The target is an MTH1187 family thiamine-binding protein from Nitrososphaerota.

Target sequence: MITAEISLVHVGSRSGTSMSKEIAIAFDAISGIKDLRATLTPLGTQIQSNSMVDILNAINIAHEAVKSSGIKRIISIVHIDERLDKEQNLDQKVDSVINKLK

Starting minibinder sequence: SLKYKEIRDKMKKLAGKVEDEDEGIKSIFGSLDSLTAFGLILYNQFGDELSAEEIMEVVRRVFREAKESGEDDSYEIYRRAKRAFREAIEKR

Predicted complex (target, then binder):
Amino acid sequence: MITAEISLVHVGSRSGTSMSKEIAIAFDAISGIKDLRATLTPLGTQIQSNSMVDILNAINIAHEAVKSSGIKRIISIVHIDERLDKEQNLDQKVDSVINKLK
Amino acid sequence: SLKYKEIRDKMKKLAGKVEDEDEGIKSIFGSLDSLTAFGLILYNQFGDELSAEEIMEVVRRVFREAKESGEDDSYEIYRRAKRAFREAIEKR
């Protein structure tokens, strides 16, 4: 299982500072990728898949969503976690921390 | 992949043709890159059922209708396009 998070930042927005429309387009399109789970968070979109190709495709879709709004420069912050020593999904990452809290 | 580059180049060509032929419709976003990106997002979702040509033709229609109704919200235009594609796939 590969888990990732993408946060979109853009430069020179024609619609002011809001990116909610672009994030909505990106999230909806990413959620359509077969065998990929997407979760919307306050700071970005968290995704999980067994396919690195689908993770990379999700990042590409996020950039295309921003381009579709007329933005000419896009900065994204991407965190990818691929564990080869054990299987771990997004829920288990959270549970691992919560289980440490007494 | 080589397949993504081929589809992107094809979509860009189709978007250029739409922009050249439809004087009453400019992309709400004002560029060839924006129209191409819109087509690519929809190709990701519907490319197994619809050709790039069919996708861009629906996109052209949705943008024309959005302009006529005064809709400039990109998410709403995207939602209209998705609905139009589902209808096109289900029935003619």

All structures and binding effects here are computational predictions, not measurements.

## Variant 1: positions 37 and 75

The binder mutations p.Ala37Asn + p.Tyr75Thr are predicted to be strongly deleterious, leaving no reliable binding pose. In the parent, the best design so far, Ala37 on helix 3 lies against target Glu64, Lys67 and Ser68, while Tyr75 on helix 5 covers target Lys21, Ala24 and Ile25. Asparagine may crowd the first site, and threonine is probably too short to cover the second.

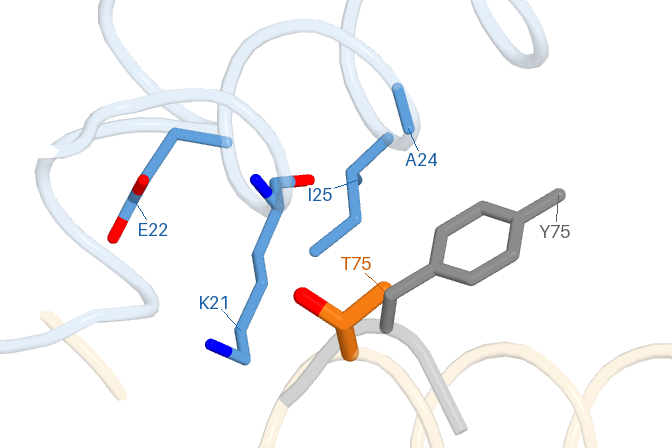
p.Tyr75Thr laid onto the parent's pose near target Lys21, Ala24 and Ile25, with the old side chain gray, the new one orange and target residues blue. Only one of the repeated predictions is pictured each time, with dashes for its possible hydrogen bonds; the description keeps to bonds found in a majority of the models.

## Variant 2: positions 44 and 45

With p.Asn44Lys + p.Gln45Arg, the design comes out behind in the prediction, and its placement becomes uncertain. On helix 3, the parent's Asn44 hydrogen-bonds to target Asn57 and rests on Ile61; Gln45 only grazes target Asp28 and Ala29. Long, positive side chains may fit poorly where these shorter amides sat.

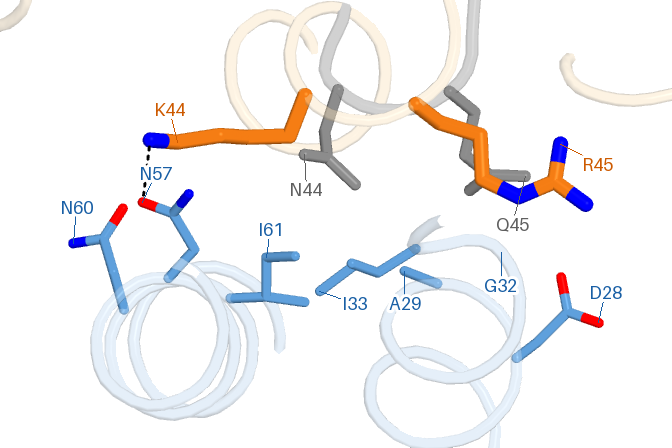
p.Asn44Lys + p.Gln45Arg near target Asp28, Ala29, Asn57 and Ile61.

## Variant 3: positions 4 and 33

The pair p.Tyr4Glu + p.Asp33Gln is predicted to be beneficial and becomes the new parent. On helix 3, Asp33 had no stable contact, whereas Gln33 leans on target Lys67 and hydrogen-bonds to the backbone of Lys67 and Ile71. Glutamine is longer and can donate hydrogen bonds, which plausibly suits the end of this target helix.

On helix 1, Glu4 gives up the tyrosine's hydrogen bonds to target Asn60 and Glu64. Binder Arg8 gains a salt bridge to Glu64, though it also approaches the target's positive Lys67. Binder Ser34 shifts its hydrogen bonding from the backbone of target Lys67 and Gly70 to that of Ser68. Neither mutation can be credited alone.

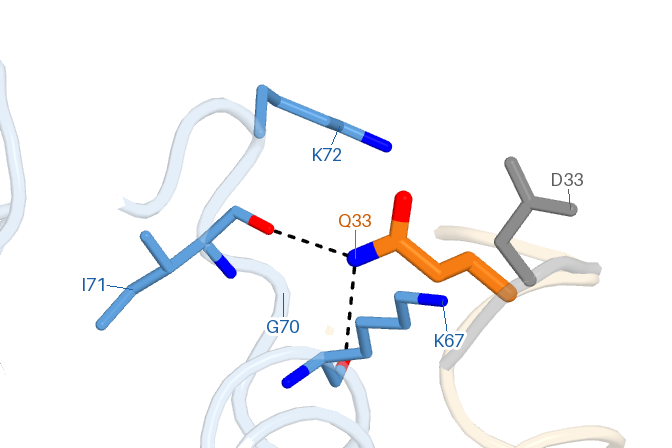
p.Asp33Gln beside target Lys67, Gly70, Ile71 and Lys72.

## Variant 4: positions 37 and 78

A large predicted loss follows p.Ala37Arg + p.Tyr78Leu, with no trustworthy docking. Arginine needs far more room than Ala37 occupies against target Lys67 and Ser68. On helix 5, Tyr78 lies against target Ile25 and Asp28 and hydrogen-bonds to the latter, a bond leucine's side chain cannot make. Either change could be responsible.

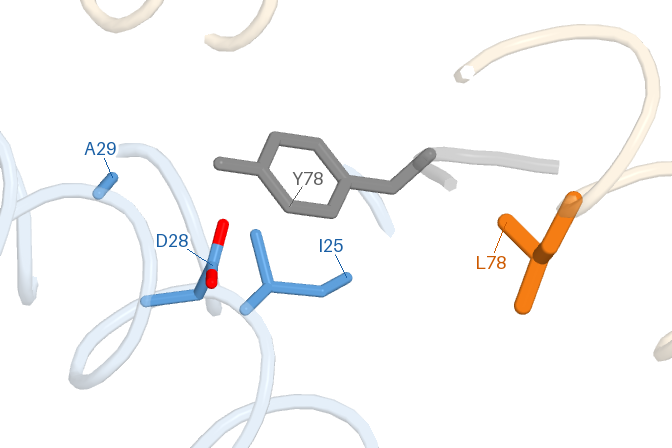
p.Tyr78Leu laid onto the parent's pose near target Ile25 and Asp28.

## Variant 5: positions 73 and 78

Combining p.Asp73Ser + p.Tyr78Glu puts the design far behind in the prediction, without a settled pose. The parent's loop residue Asp73 touches target Lys21, and serine removes a negative charge beside that lysine. Glu78 would replace a ring with an acid next to the target's acidic Asp28, inviting repulsion.

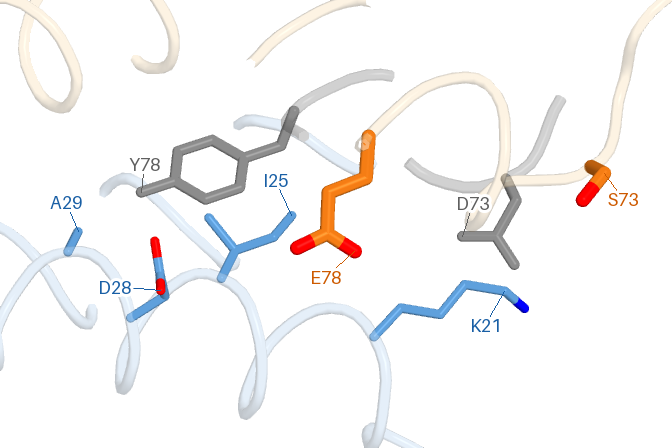
p.Asp73Ser + p.Tyr78Glu laid onto the parent's pose near target Lys21, Ile25 and Asp28.

## Variant 6: positions 45 and 74

The variant p.Gln45Thr + p.Ser74Asn is predicted to be highly deleterious, and the model cannot place it with confidence. Gln45 merely brushes target Ala29, but Ser74 on helix 5 hydrogen-bonds to target Ser69. Asparagine may be too large to preserve that geometry, while threonine is less favorable in a helix than glutamine.

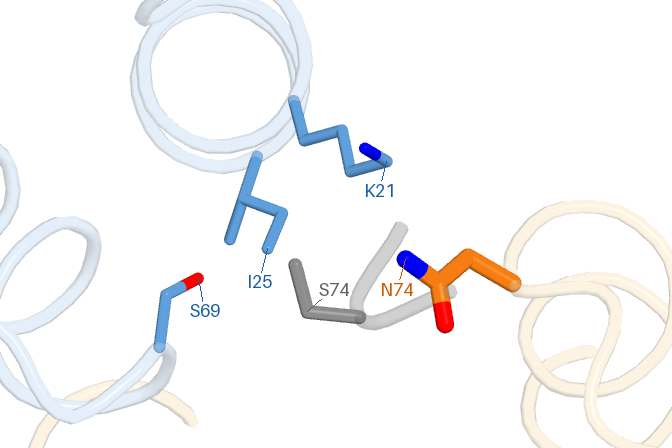
p.Ser74Asn laid onto the parent's pose near target Lys21, Ile25 and Ser69.

## Variant 7: positions 8 and 33

Next, p.Arg8Tyr + p.Gln33Ser falls far behind the parent in the prediction and yields no dependable complex. Arg8 had a hydrogen bond to target Asn60 and a salt bridge to Glu64, which uncharged tyrosine cannot reproduce in full. Serine probably cannot reach the backbone of target Lys67 and Ile71 as Gln33 does.

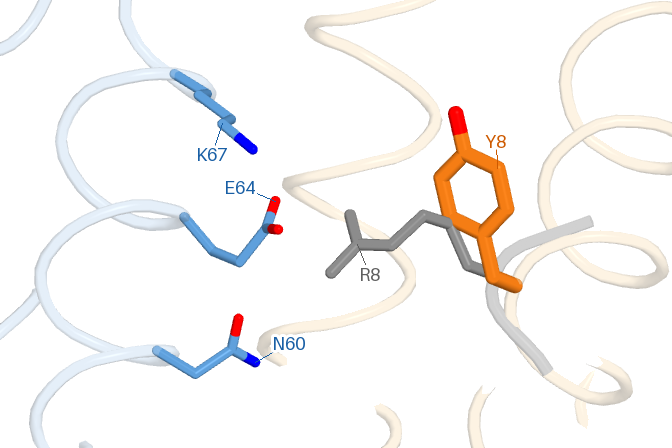
p.Arg8Tyr laid onto the parent's pose near target Asn60, Glu64 and Lys67.

## Variant 8: positions 41 and 73

For p.Ile41Leu + p.Asp73Asn, the predicted effect is strongly deleterious, with the binding mode left unresolved. Ile41 on helix 3 sits against target Glu64 and Ala65, and leucine branches at a different point. Asn73 keeps aspartate's shape but drops its charge beside target Lys21. Both changes are modest, so shape or charge may be tightly constrained here.

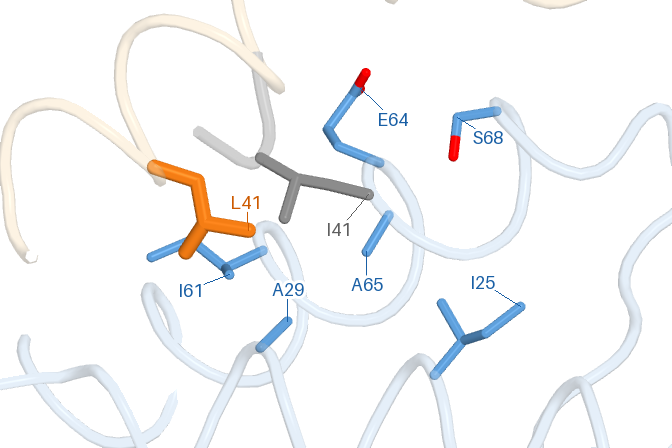
p.Ile41Leu among target Ile25, Ile61, Glu64 and Ala65.

## Variant 9: positions 37 and 82

The prediction puts p.Ala37Arg + p.Lys82Arg far behind, with no convincing pose. Lys82 on helix 5 forms a salt bridge with target Asp28, which arginine could in principle retain. Suspicion therefore falls on the bulky, positive Arg37 beside target Lys67, although it is not tested alone.

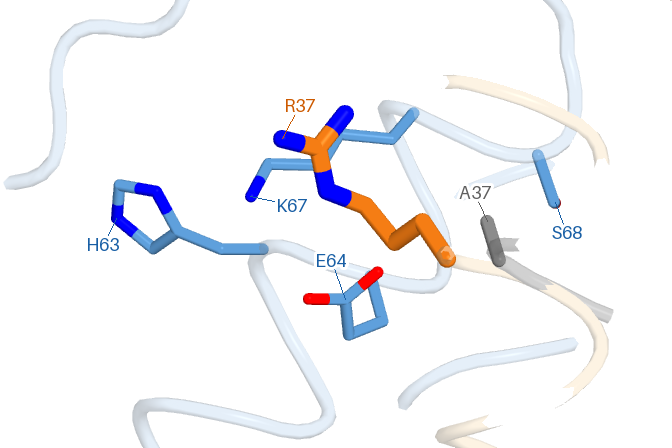
p.Ala37Arg laid onto the parent's pose near target Glu64, Lys67 and Ser68.

## Variant 10: positions 29 and 37

Introducing p.Phe29Tyr + p.Ala37Met is predicted to be very deleterious, and the docking becomes unreliable. Phe29, in a loop, only skims target Arg14 and Ser68, and tyrosine adds just a hydroxyl. Methionine is uncharged, so if position 37 is responsible, size seems a likelier problem than charge against target Lys67 and Ser68.

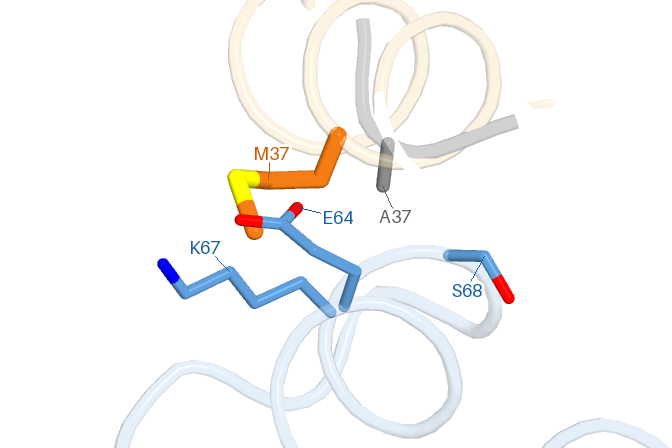
p.Ala37Met laid onto the parent's pose near target Glu64, Lys67 and Ser68.

## Variant 11: positions 11 and 30

With p.Met11Phe + p.Gly30Asp, the design comes out ahead in the prediction, and both mutations are carried forward. Gly30, in a loop, had no lasting contact, but Asp30 lies against target Lys72 and forms a salt bridge with it. Binder Gln33 also gains a hydrogen bond to Lys72 and contact with target Gly70.

The charge pairing is an appealing explanation. Position 11 on helix 1 makes no consistent target contact before or after, though an indirect contribution remains possible.

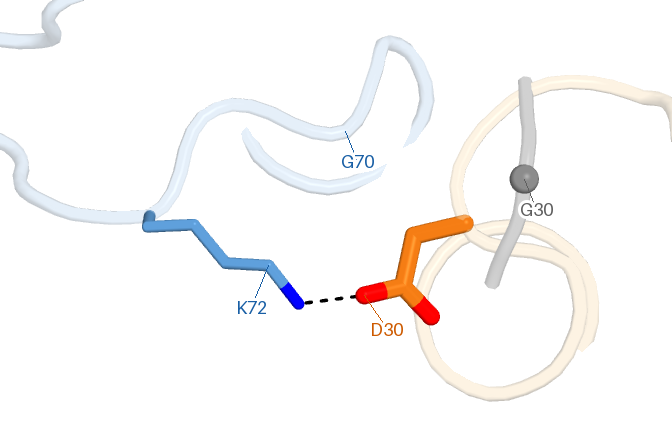
p.Gly30Asp beside target Gly70 and Lys72.

## Variant 12: positions 4 and 40

The combination p.Glu4Phe + p.Leu40Ile is predicted to be beneficial and takes over as the parent. Glu4 had no persistent contact, while Phe4 settles against target Leu56 and Asn57. Covering the nonpolar leucine with a ring plausibly helps. Position 40 on helix 3 touches target Glu64 both before and after, so the contacts do not reveal its share.

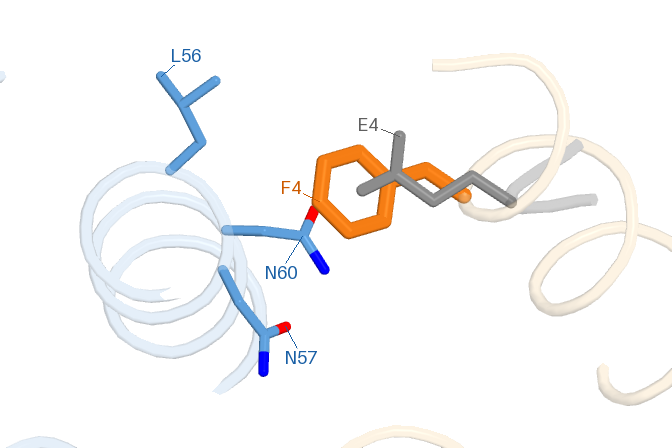
p.Glu4Phe beside target Leu56, Asn57 and Asn60.

## Variant 13: positions 8 and 75

A steep predicted decline accompanies p.Arg8Leu + p.Tyr75Arg, which has no well-defined pose. Leucine cannot keep Arg8's salt bridge to target Glu64. Arg75 would remove the ring covering target Ala24 and Ile25 and bring positive charge near Lys21. Each could plausibly hurt.

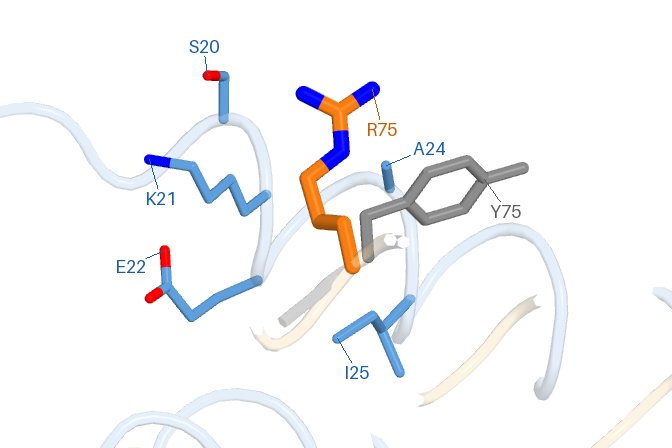
p.Tyr75Arg laid onto the parent's pose near target Lys21, Ala24 and Ile25.

## Variant 14: positions 4 and 41

The pair p.Phe4Tyr + p.Ile41Leu comes out far behind in the prediction. Tyr4 leaves target Leu56 and Asn57 to touch Asn60 and hydrogen-bond to Glu64. Binder Arg8 loses its salt bridge to Glu64, along with its proximity to Lys67, and binder Gln33 loses its hydrogen bond to target Lys72.

Tyrosine may compete with Arg8 for Glu64, as the starting design also has Tyr4 and lacks that bridge. Leu41 keeps isoleucine's contacts with target Glu64 and Ala65, but it also appears in variant 8 and cannot be cleared.

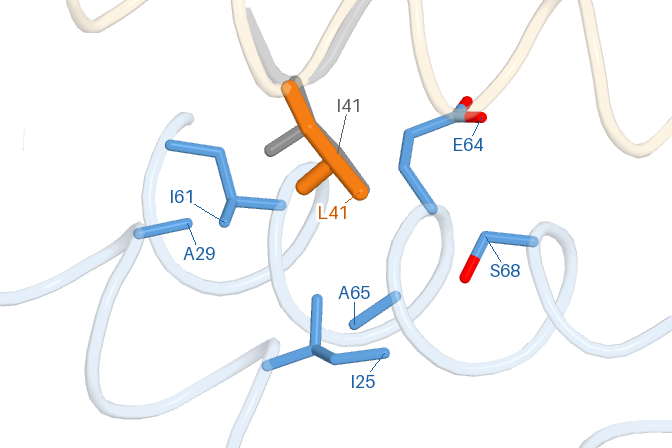
p.Ile41Leu among target Ile61, Glu64, Ala65 and Ser68.

## Variant 15: positions 4 and 34

The effect of p.Phe4Met + p.Ser34Thr is predicted to be deleterious. Met4 still touches target Leu56 and Asn57 and adds Asn60, though a flexible chain may pack less firmly than a ring. On helix 3, Thr34 stays against target Ser68 but loses the serine's hydrogen bond to its backbone, perhaps because the extra methyl group turns the hydroxyl away.

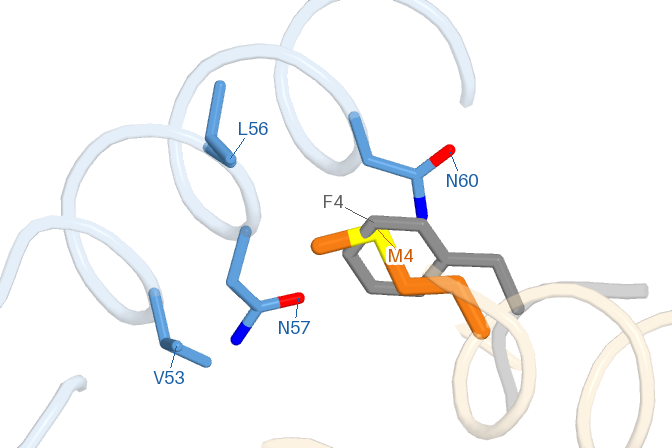
p.Phe4Met beside target Leu56, Asn57 and Asn60.

## Variant 16: positions 37 and 41

With p.Ala37Lys + p.Ile41His, the design drops far behind in the prediction and has no credible placement. Lysine again enlarges the side chain facing target Glu64, Lys67 and Ser68. Histidine puts a polar ring where Ile41 meets target Glu64 and Ala65. Together they may hold helix 3 away from the target.

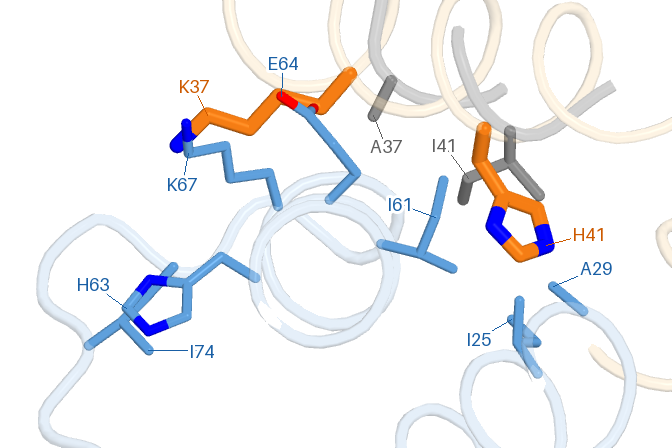
p.Ala37Lys + p.Ile41His laid onto the parent's pose near target Ile61, Glu64 and Lys67.

## Variant 17: positions 40 and 44

The mutations p.Ile40Leu + p.Asn44Ala are predicted to be strongly deleterious, leaving the pose in doubt. Leu40 already sat against target Glu64 in earlier parents, making Ala44 the likelier cause. Alanine cannot make Asn44's hydrogen bond to target Asn57 and offers less surface to Ile61.

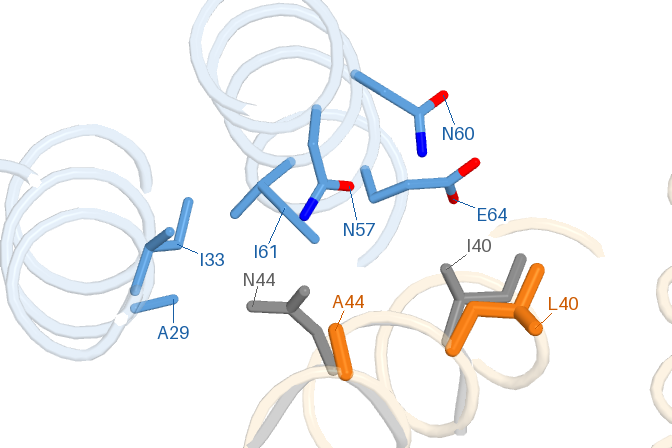
p.Ile40Leu + p.Asn44Ala laid onto the parent's pose near target Asn57, Ile61 and Glu64.

## Variant 18: positions 75 and 78

The prediction places p.Tyr75Trp + p.Tyr78Phe far behind the parent, with no secure binding mode. Tryptophan may be too broad for Tyr75's site on target Lys21, Ala24 and Ile25. Phenylalanine lacks the hydroxyl with which Tyr78 can bond to target Asp28. Keeping both positions aromatic appears insufficient.

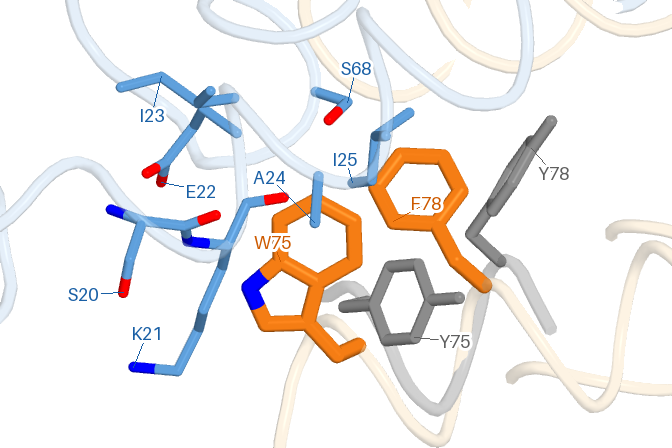
p.Tyr75Trp + p.Tyr78Phe laid onto the parent's pose near target Lys21, Ala24 and Ile25.

## What the predictions favor

The best design is variant 12, which has a confidently modelled interface and comes out far ahead of the start in the prediction. It carries p.Tyr4Phe + p.Met11Phe + p.Gly30Asp + p.Asp33Gln + p.Leu40Ile.

Final sequence: SLKFKEIRDKFKKLAGKVEDEDEGIKSIFDSLQSLTAFGIILYNQFGDELSAEEIMEVVRRVFREAKESGEDDSYEIYRRAKRAFREAIEKR

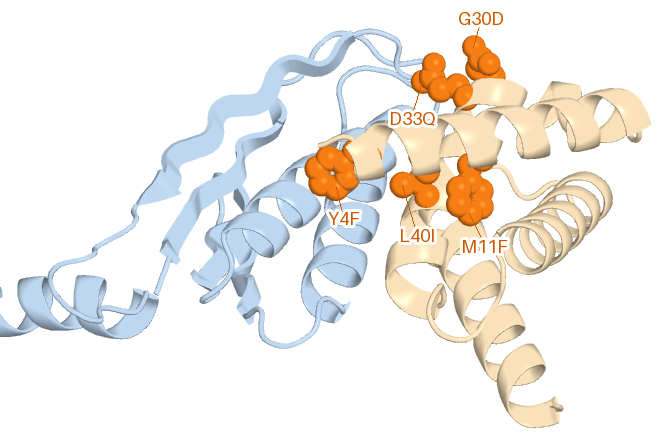
The whole final complex, with the target pale blue, the binder pale orange and side chains that differ from the start shown as orange spheres.

Every variant changes a pair of residues, so preferences at single positions are inferences. Along the target helix running from Leu56 to Ser69, the predictions favor a close fit from binder helix 3: small Ala37, branched and nonpolar Ile40 and Ile41, and hydrogen bonds from Asn44 to target Asn57 and from Ser34 to the backbone of target Ser68. Binder Phe38 also rests on Ser68, and Ser74 bonds to target Ser69.

On the target's Lys21 to Asp28 stretch, they favor the binder's tyrosines at 75 and 78, flanked by acidic Asp73 near target Lys21 and basic Lys82 paired with target Asp28. At the edges, they favor a nonpolar ring at binder position 4 against target Leu56, Arg8 paired with target Glu64, Gln33 reaching the backbone of target Lys67 and Ile71, and acidic Asp30 paired with target Lys72.

The predictions argue against enlarging Ala37, replacing either of those tyrosines or Ile41, and giving up the polar contacts of Arg8, Ser34 or Asn44. Even conservative swaps at these positions deserve caution.